The target is a DUF6908 domain-containing protein from Chloroflexota.

Target sequence: MDNVWKIIQFCGGLDALKVCYIRLENPGYMPLVIEHIGSGPRDLPMISVAHYYKQNGDPMRDPEMTFEVNDQSGARVPYFLPVMYQQDGVSLYQEAVYRDGDKIMVRPRLVKDLGSFARMWDRNIGEQGFVEIARTRFSEIHAASQAQNALPLP

Starting minibinder sequence: DKEFDELLREGIKEGDFPVDPDDDESAILLFNSDGVLAAFVFYDEENNKLEYLDNSDFELLEFDTFEEVLEEQRKRYGDDVKVSAVAN

Modelled complex:
């Protein structure tokens, strides 16, 4: 999820998502929302990536995916484990990874299918201009943060 | 495939990820030395290919042998590879 990861980094990374969320609007496309939603099945950070539309004023997910994210490897791009997929308009809810008592259960075929969808969706997010919108919107936040970090040495 | 099945059996003994009985797929899990789940490996019985799913960008690659899979994992994520599995 290279483009989703770029959007998260422009906002200030996973730590910034613990106290806020990302909502990006581009006319002609559904809003893109990215949130930190706590810990996943393996106790790693979990994020939600979603598009929403309104039906009679109600927000409808079309779709939402959740991922458990591991960025501790020093890899250029973190690992994204697809956990859940939801699409409210067709009442679809799928869990690729879930807890059953003390066990963490996996649906390997669903992981593969959701991975294929996620790769296509990340490309569409980039082509629809959401990465550039995020870069522009949050560029001033990065500049202010760097100025604060440039304190005089003792 | 006999090699893939043997790897599944060994990985199940080491892994904490039981498969949902309603899922008809088995997978090998590849971890790096830091315990990061870097990839899933599937077996395509129709084409007799191993499929490598990268968990960073979800690229799906095909290989003939598990040694080729391990070389791709080492190229992407370093030389230390831990193998586990989920199986039905």
């Amino acid at each position: 999820m290279d483009n989703v990861w770029k959007i998260i980094q422009f906002c200030g990374g996973l730590d910034a998502l613990k106290v806020c969320y990302i909502r990006l609007e581009n006319p002609g496309y559904m809003p893109l929302v990215i949130e930190h939603i706590g810990s996943g099945p393996r106790d790693l950070p979990m994020i939600s990536v979603a598009h929403y539309y309104k039906q009679n004023g109600d927000p409808m997910r079309d779709p939402e995916m959740t991922f458990e994210v591991n960025d501790q490897s020093g890899a250029r791009v973190p690992y994204f484990l697809p956990v859940m997929y939801q699409q409210d308009g067709v009442s679809l809810y799928q869990e690729a990874v879930y807890r059953d008592g003390d066990k963490i259960m996996v649906r390997p075929r669903l992981v593969k299918d959701l991975g294929s969808f996620a790769r296509m969706w990340d490309r569409n997010i980039g082509e629809q201009g959401f990465v550039e919108i995020a870069r522009t919107r949050f560029s001033e936040i990065h500049a202010a943060s760097q100025a604060q970090n440039a304190l005089p040495l003792p | 495939d006999k090699e893939f099945d043997e790897l599944l059996r060994e990985g199940i003994k080491e892994g904490d990820f039981p498969v949902d009985p309603d899922d008809d797929e088995s997978a090998i899990l590849l971890f790096n030395s830091d315990g990061v789940l870097a990839a899933f490996v599937f077996y395509d019985e129709e084409n007799n290919k191993l499929e490598y799913l990268d968990n960073s960008d979800f690229e799906l690659l095909e290989f003939d042998t598990f040694e080729e899979v391990l070389e791709e994992q080492r190229k992407r994520y370093g030389d230390d590879v831990k193998v586990s599995a989920v199986a039905n």

All structures and effects on binding described here are computed predictions, and none has been measured in a laboratory.

The first trial mutates binder Asp20 to Glu and Phe40 to Met, and the predicted interface is less stable than that of the starting design. Originally, loop residue Asp20 forms a salt bridge with target Arg107 and hydrogen bonds with Tyr98 and the Val106 backbone, while strand residue Phe40 rests against target Leu81 and Val111. The variant cannot be placed reliably on the target. Either the longer acid or the missing ring could be responsible, and neither mutation is kept.

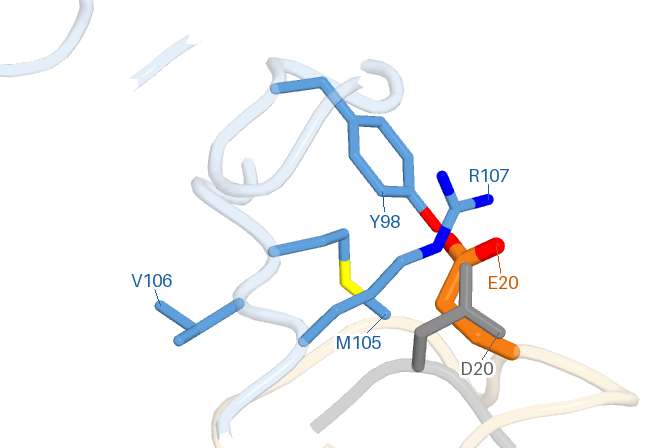
Asp20 to Glu is overlaid on the earlier pose, with the old side chain gray, the new one orange, and target Tyr98, Met105, Val106 and Arg107 blue. Dashes in these pictures mark polar contacts in a single prediction; a bond that most other predictions lack is treated as absent in the text.

With Glu25 to Arg and Leu53 to Tyr in trial 2, predicted binding is far worse than that of the starting design. Loop residue Glu25 lies against target Pro108 and Arg109, and strand residue Leu53 grazes target Val111 and Lys112. Arginine may repel Arg109 and tyrosine may crowd its neighbours, but the variant's position is too uncertain to tell.

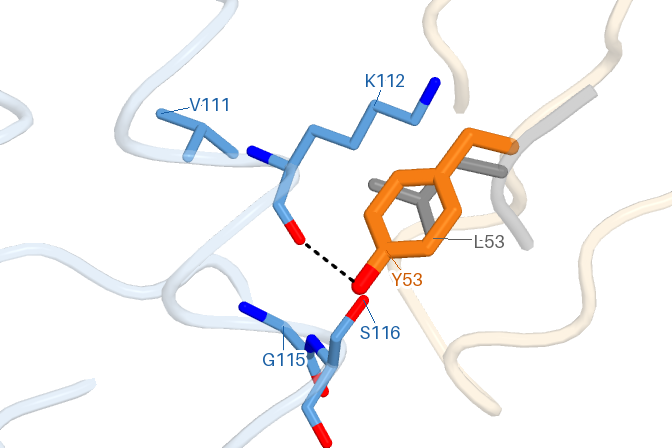
Leu53 to Tyr is shown beside target Val111, Lys112, Gly115 and Ser116.

Trial 3, Glu51 to Val, counts as a large loss for predicted binding. From its strand, Glu51 forms a salt bridge with target Lys112. Valine is short and uncharged, and no dependable bound arrangement emerges with it, which suggests that this charge pair helps anchor the binder.

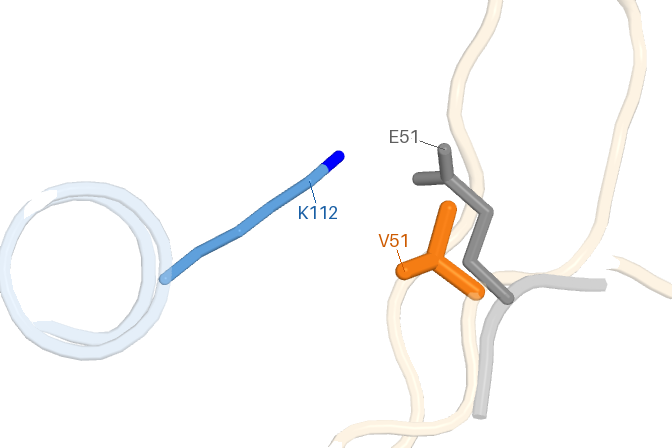
Glu51 to Val is overlaid on the earlier pose near target Lys112.

Trial 4 combines Glu51 to Ile with Glu59 to Pro and, per the model, probably lowers affinity sharply. Isoleucine cannot keep the salt bridge to target Lys112, and proline may distort the strand where Glu59 meets target Arg119. The new contacts are uncertain, and the loss of Glu51 could be explanation enough.

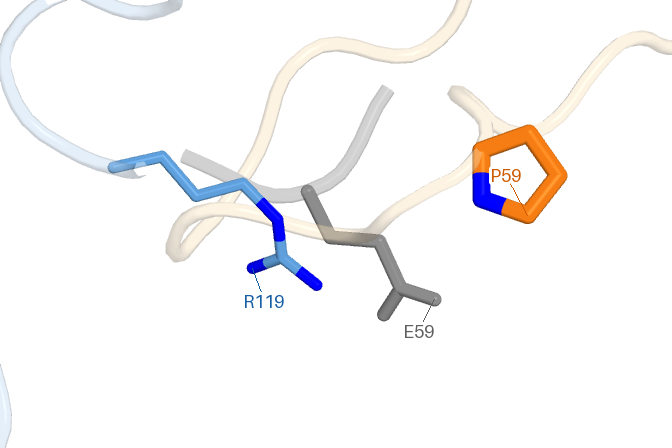
Glu59 to Pro is overlaid on the earlier pose near target Arg119.

The binder with Glu59 to Gln, in trial 5, is a weaker predicted hit than the starting design. Glutamine still lies against target Arg119, which binder Phe58 now also reaches, while binder Ala27 leaves target Pro108. These contacts do not clearly explain the decline, although a negative charge near Arg119 may help even without a salt bridge.

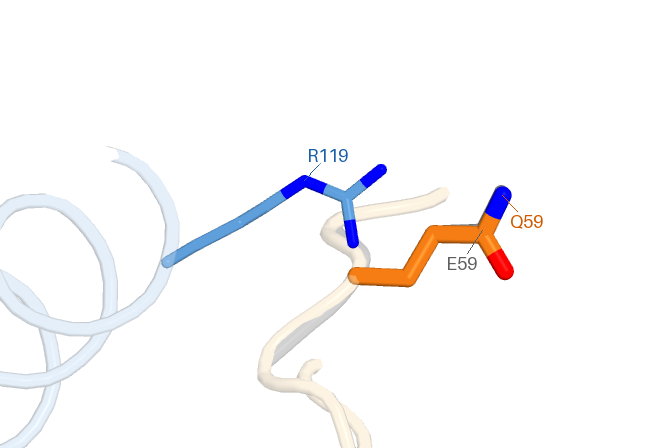
Glu59 to Gln is shown beside target Arg119.

In trial 6, the expected effect of Leu53 to Tyr alone on affinity is detrimental. Leucine's light contact with target Val111 and Lys112 gives way to an ill-defined complex, perhaps because the site has little room for a large ring. The decline is smaller than in trial 2, implying that Glu25 to Arg adds harm there. The starting design remains the best design so far.

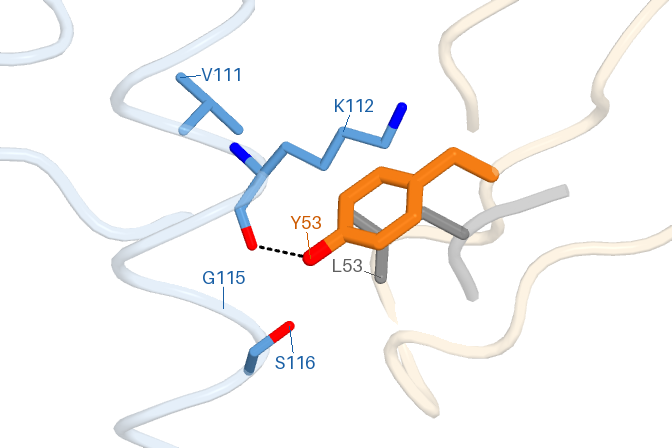
Leu53 to Tyr appears with target Val111, Lys112, Gly115 and Ser116.

Trial 7 mutates Asn55 to Phe, and the modelled interface is more stable. In this loop, asparagine offers only a backbone hydrogen bond to target Phe80. Phenylalanine keeps that bond and settles against target Tyr79, Leu81, Pro82 and Val111, so burial of this hydrophobic patch probably explains the gain. Elsewhere, the shifts include a new salt bridge from binder Glu25 to target Arg109 and the loss of one from binder Asp57 to target Arg119. Phe55 is carried forward.

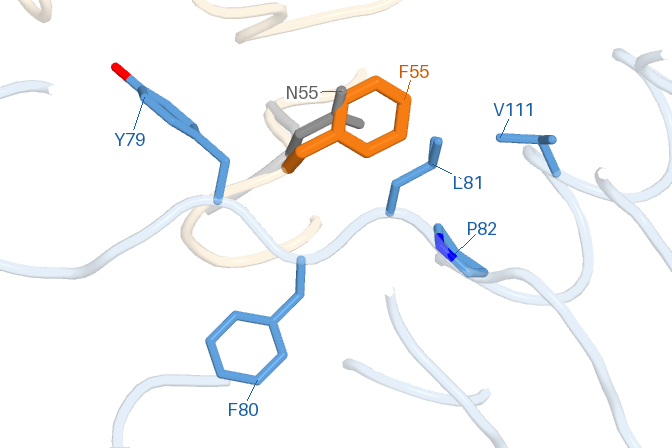
Asn55 to Phe is shown among target Tyr79, Phe80, Leu81, Pro82 and Val111.

After the loop mutations Asp24 to Asn and Leu37 to Ile in trial 8, computed binding is worse than that of the best design so far. Asp24 forms a salt bridge with target Arg109, which the neutral asparagine only brushes. Leu37 skims target Arg42, Tyr79 and Leu81, whereas isoleucine skims only Tyr79, and binder Phe55 and Ser56 lose their packing against that tyrosine. Either the lost charge or the altered packing may matter.

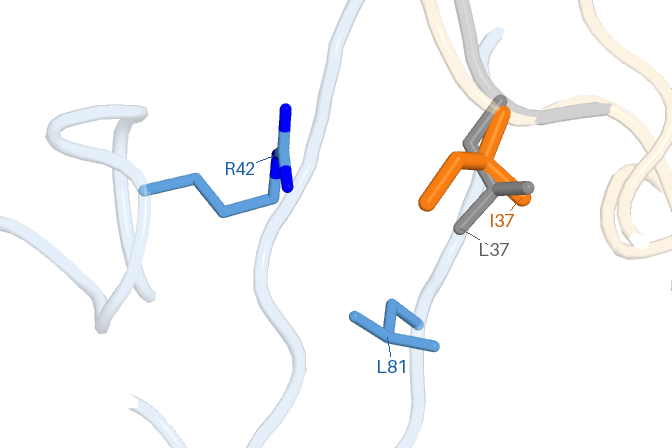
Leu37 to Ile is shown near target Arg42 and Leu81.

Trial 9, Tyr77 to His, counts as a win for predicted binding. This helix position already leans on target Tyr79, and histidine preserves the contact while adding a hydrogen bond. The smaller polar ring appears to be the better partner, even though binder Ser56 loses hydrogen bonds to the target backbone at Met1 and Val77. His77 is kept alongside Phe55.

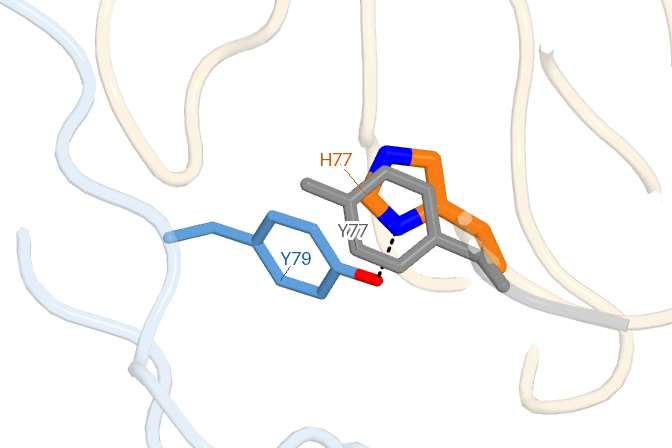
Tyr77 to His is shown beside target Tyr79.

Trial 10 mutates Phe17 to Tyr, which according to the model probably leaves affinity about the same. On the first strand, Phe17 contacts target Arg42 and Ile104, and tyrosine retains only Ile104. The added hydroxyl seems to find no useful partner, and Phe17 stays.

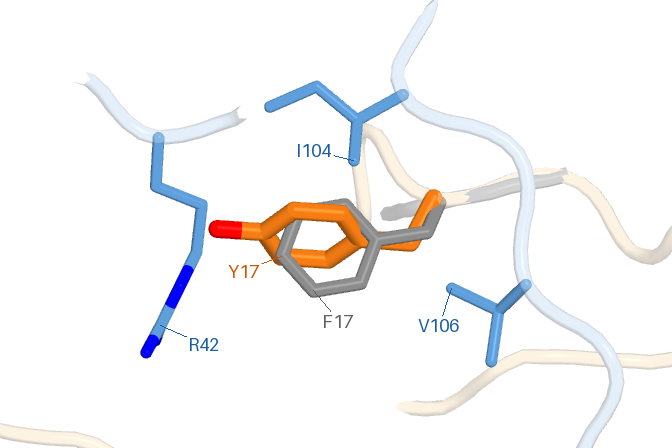
Phe17 to Tyr appears with target Arg42, Ile104 and Val106.

The binder with Glu51 to Arg, in trial 11, is a far weaker predicted hit than the best design so far. The salt bridge partner of target Lys112 becomes a like charge, and the binder has no reliable placement. Since uncharged valine also fares very poorly, loss of the acid is the likely common cause.

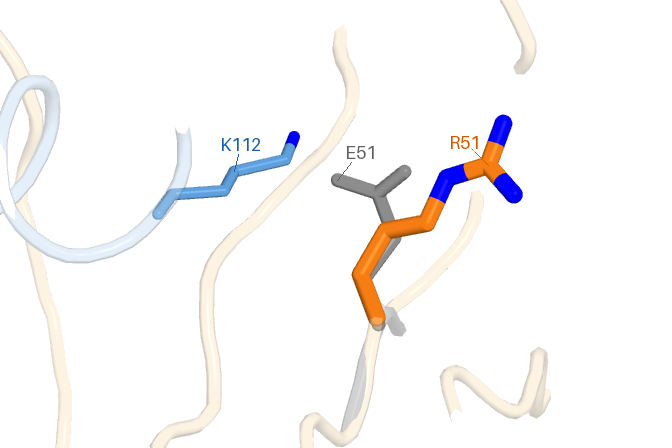
Glu51 to Arg is overlaid on the earlier pose near target Lys112.

Trial 12 pairs Ala38 to Val with Ser56 to Pro, and the expected effect on affinity is strongly detrimental. Ala38 on a strand and Ser56 in a loop are both small residues that sit against target Tyr79. The variant's contacts cannot be trusted, but valine may crowd the tyrosine, or proline may strain the loop carrying binder Phe55.

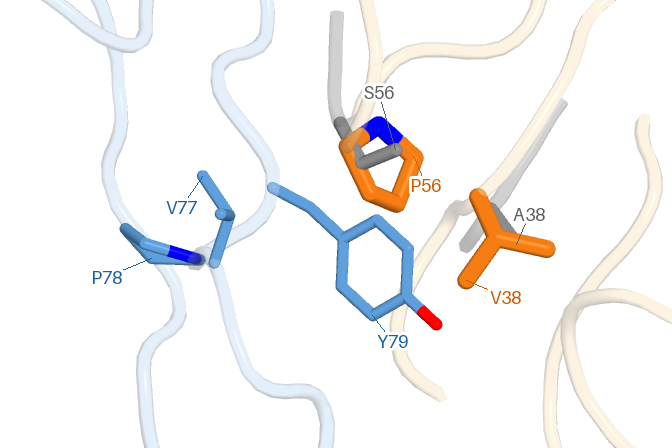
Ser56 to Pro and Ala38 to Val are overlaid on the earlier pose near target Val77, Pro78 and Tyr79.

After Ser56 to Asp in trial 13, the predicted interface is far less stable. Serine fits against target Tyr79, whereas aspartate leaves the bound arrangement unresolved. This spot may require a small, neutral residue that leaves the backbone unconstrained, a reading also consistent with the proline variant.

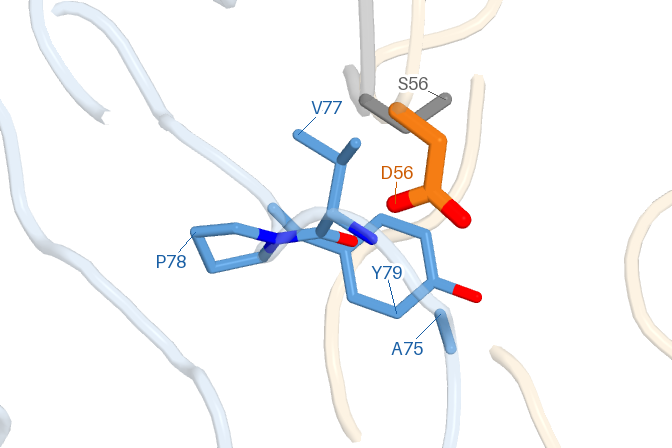
Ser56 to Asp is overlaid on the earlier pose near target Ala75, Val77, Pro78 and Tyr79.

With the strand mutations Pro18 to Glu and Asn32 to Asp in trial 14, predicted binding is better than that of the best design so far. Glu18 retains proline's contacts with target Lys103 and Met105 and its backbone hydrogen bond to Val106. It adds a salt bridge to Lys103 and a backbone hydrogen bond to target Ile104, plausibly through the amide hydrogen that proline lacks. Asp32 keeps asparagine's hydrogen bond to target Tyr79, now packs against that residue, and gains a salt bridge to target Arg76. Both mutations are carried forward, and their contributions cannot be separated.

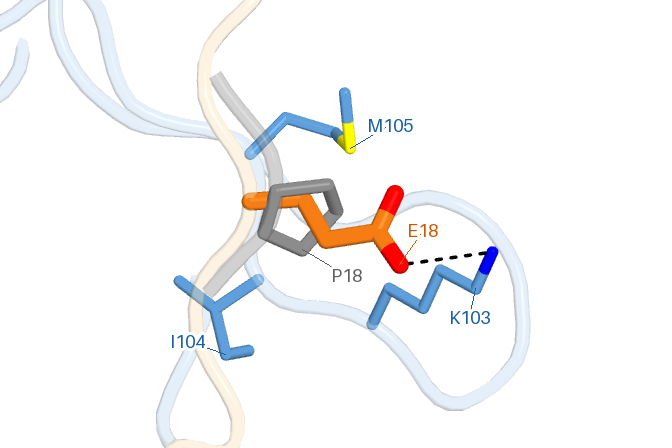
Pro18 to Glu is shown beside target Lys103, Ile104 and Met105.

Trial 15, Val36 to Ser, counts as neutral for predicted binding. From its loop, valine touches target Asn70, Gln72 and Tyr79. Serine stays against Tyr79 and trades the other contacts for a hydrogen bond to Asn70, apparently an even exchange on this partly polar surface. Val36 is retained.

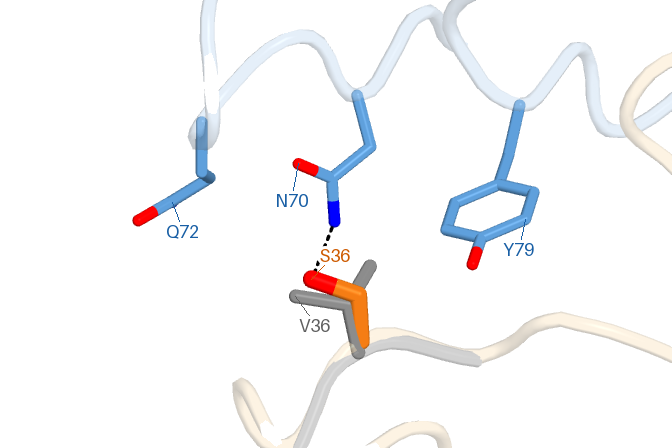
Val36 to Ser appears with target Asn70, Gln72 and Tyr79.

Per the model, Asp54 to Asn in trial 16 probably has little effect on affinity. This strand aspartate only just reaches target Tyr79, and asparagine makes no consistent target contact, so the charge seems dispensable here. The mutation is not adopted.

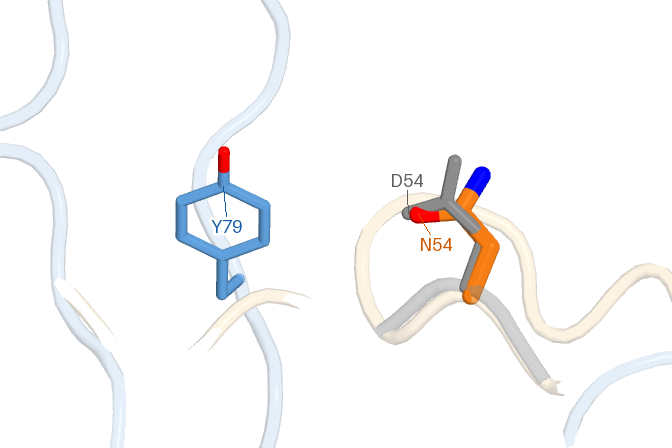
Asp54 to Asn is shown near target Tyr79.

The binder with Phe17 to Lys and Phe58 to Asn, in trial 17, is a weaker predicted hit than the best design so far. Phe17 lies against target Arg42, Ile104 and Val106, while lysine merely grazes Ile104. Strand residue Phe58 nestles among target Met1, Phe67, Phe80, Pro82, Gly115, Ala118 and Arg119, of which asparagine retains only Gly115. Lost hydrophobic packing at either or both sites probably outweighs a new salt bridge between binder Glu59 and target Arg119.

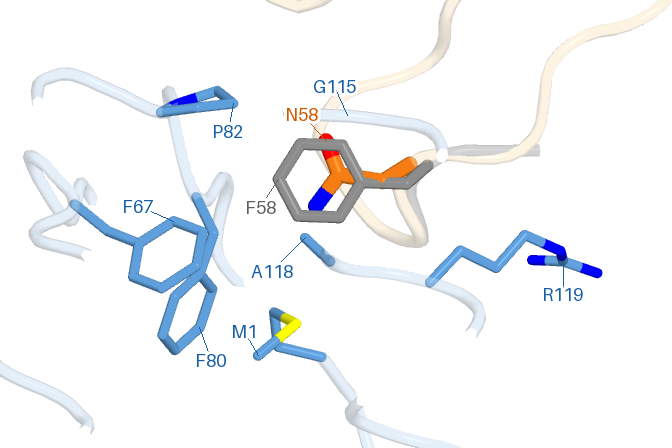
Phe58 to Asn is shown among target Met1, Phe67, Phe80, Pro82, Gly115, Ala118 and Arg119.

Trial 18 combines Leu53 to Ala with Asp57 to Met, and the expected effect on affinity is detrimental. Alanine gives up leucine's contact with target Val111. Met57 keeps the loop's backbone hydrogen bond to target Arg119 but removes a nearby negative charge, and binder Glu59 loses touch with that arginine. Either mutation could account for the decline, and both are discarded.

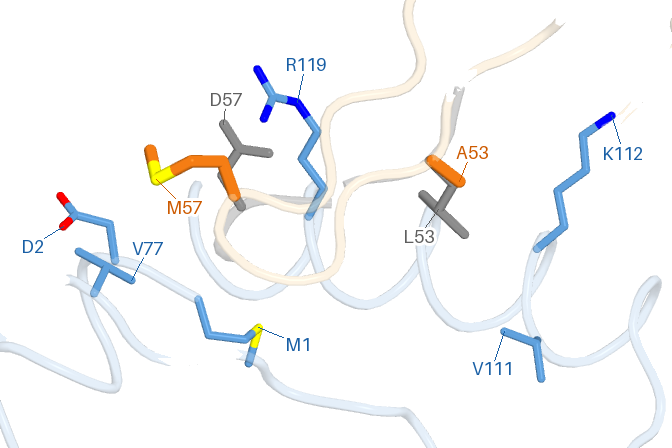
Asp57 to Met and Leu53 to Ala appear with target Met1, Asp2, Val77, Val111, Lys112 and Arg119.

The best design overall comes from trial 14 and carries Pro18 to Glu, Asn32 to Asp, Asn55 to Phe and Tyr77 to His. It is predicted to bind far better than the starting design, with a confidently modelled interface.

Final sequence: DKEFDELLREGIKEGDFEVDPDDDESAILLFDSDGVLAAFVFYDEENNKLEYLDFSDFELLEFDTFEEVLEEQRKRHGDDVKVSAVAN

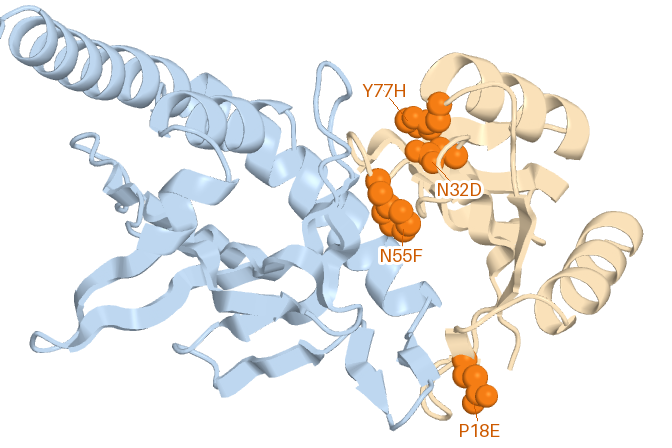
The whole final complex shows the target in pale blue and the binder in pale orange, with side chains that differ from the start as orange spheres.

Against this target, the predictions favor hydrophobic packing supported by acidic side chains. Binder Phe55 and Phe58 cover the surface around target Tyr79 to Pro82, while binder Phe17, Phe40, Phe42 and Leu53 together meet target Ile104, Val106, Pro108 and Val111. Among the acids, the evidence is strongest for binder Glu51 opposite target Lys112. Binder Glu18 also pairs with target Lys103, Asp20 with target Arg107, Asp24 and Glu25 with target Arg109, and Asp32 with target Arg76, and Glu59 is preferred beside target Arg119. Binder positions 16, 18 and 20 supply backbone hydrogen bonds along target Ile104 to Val106. Around target Tyr79, the favored design offers hydrogen bonds from His77 and Asp32 and small side chains at 38 and 56. The predictions argue against removing the acid at binder position 51 or placing tyrosine at 53 or aspartate at 56. Less certainly, because the mutations come in pairs, they also disfavor losing the acids facing target Arg109, stripping the rings from binder positions 17 and 58, shrinking Leu53, or introducing proline at 56 or 59.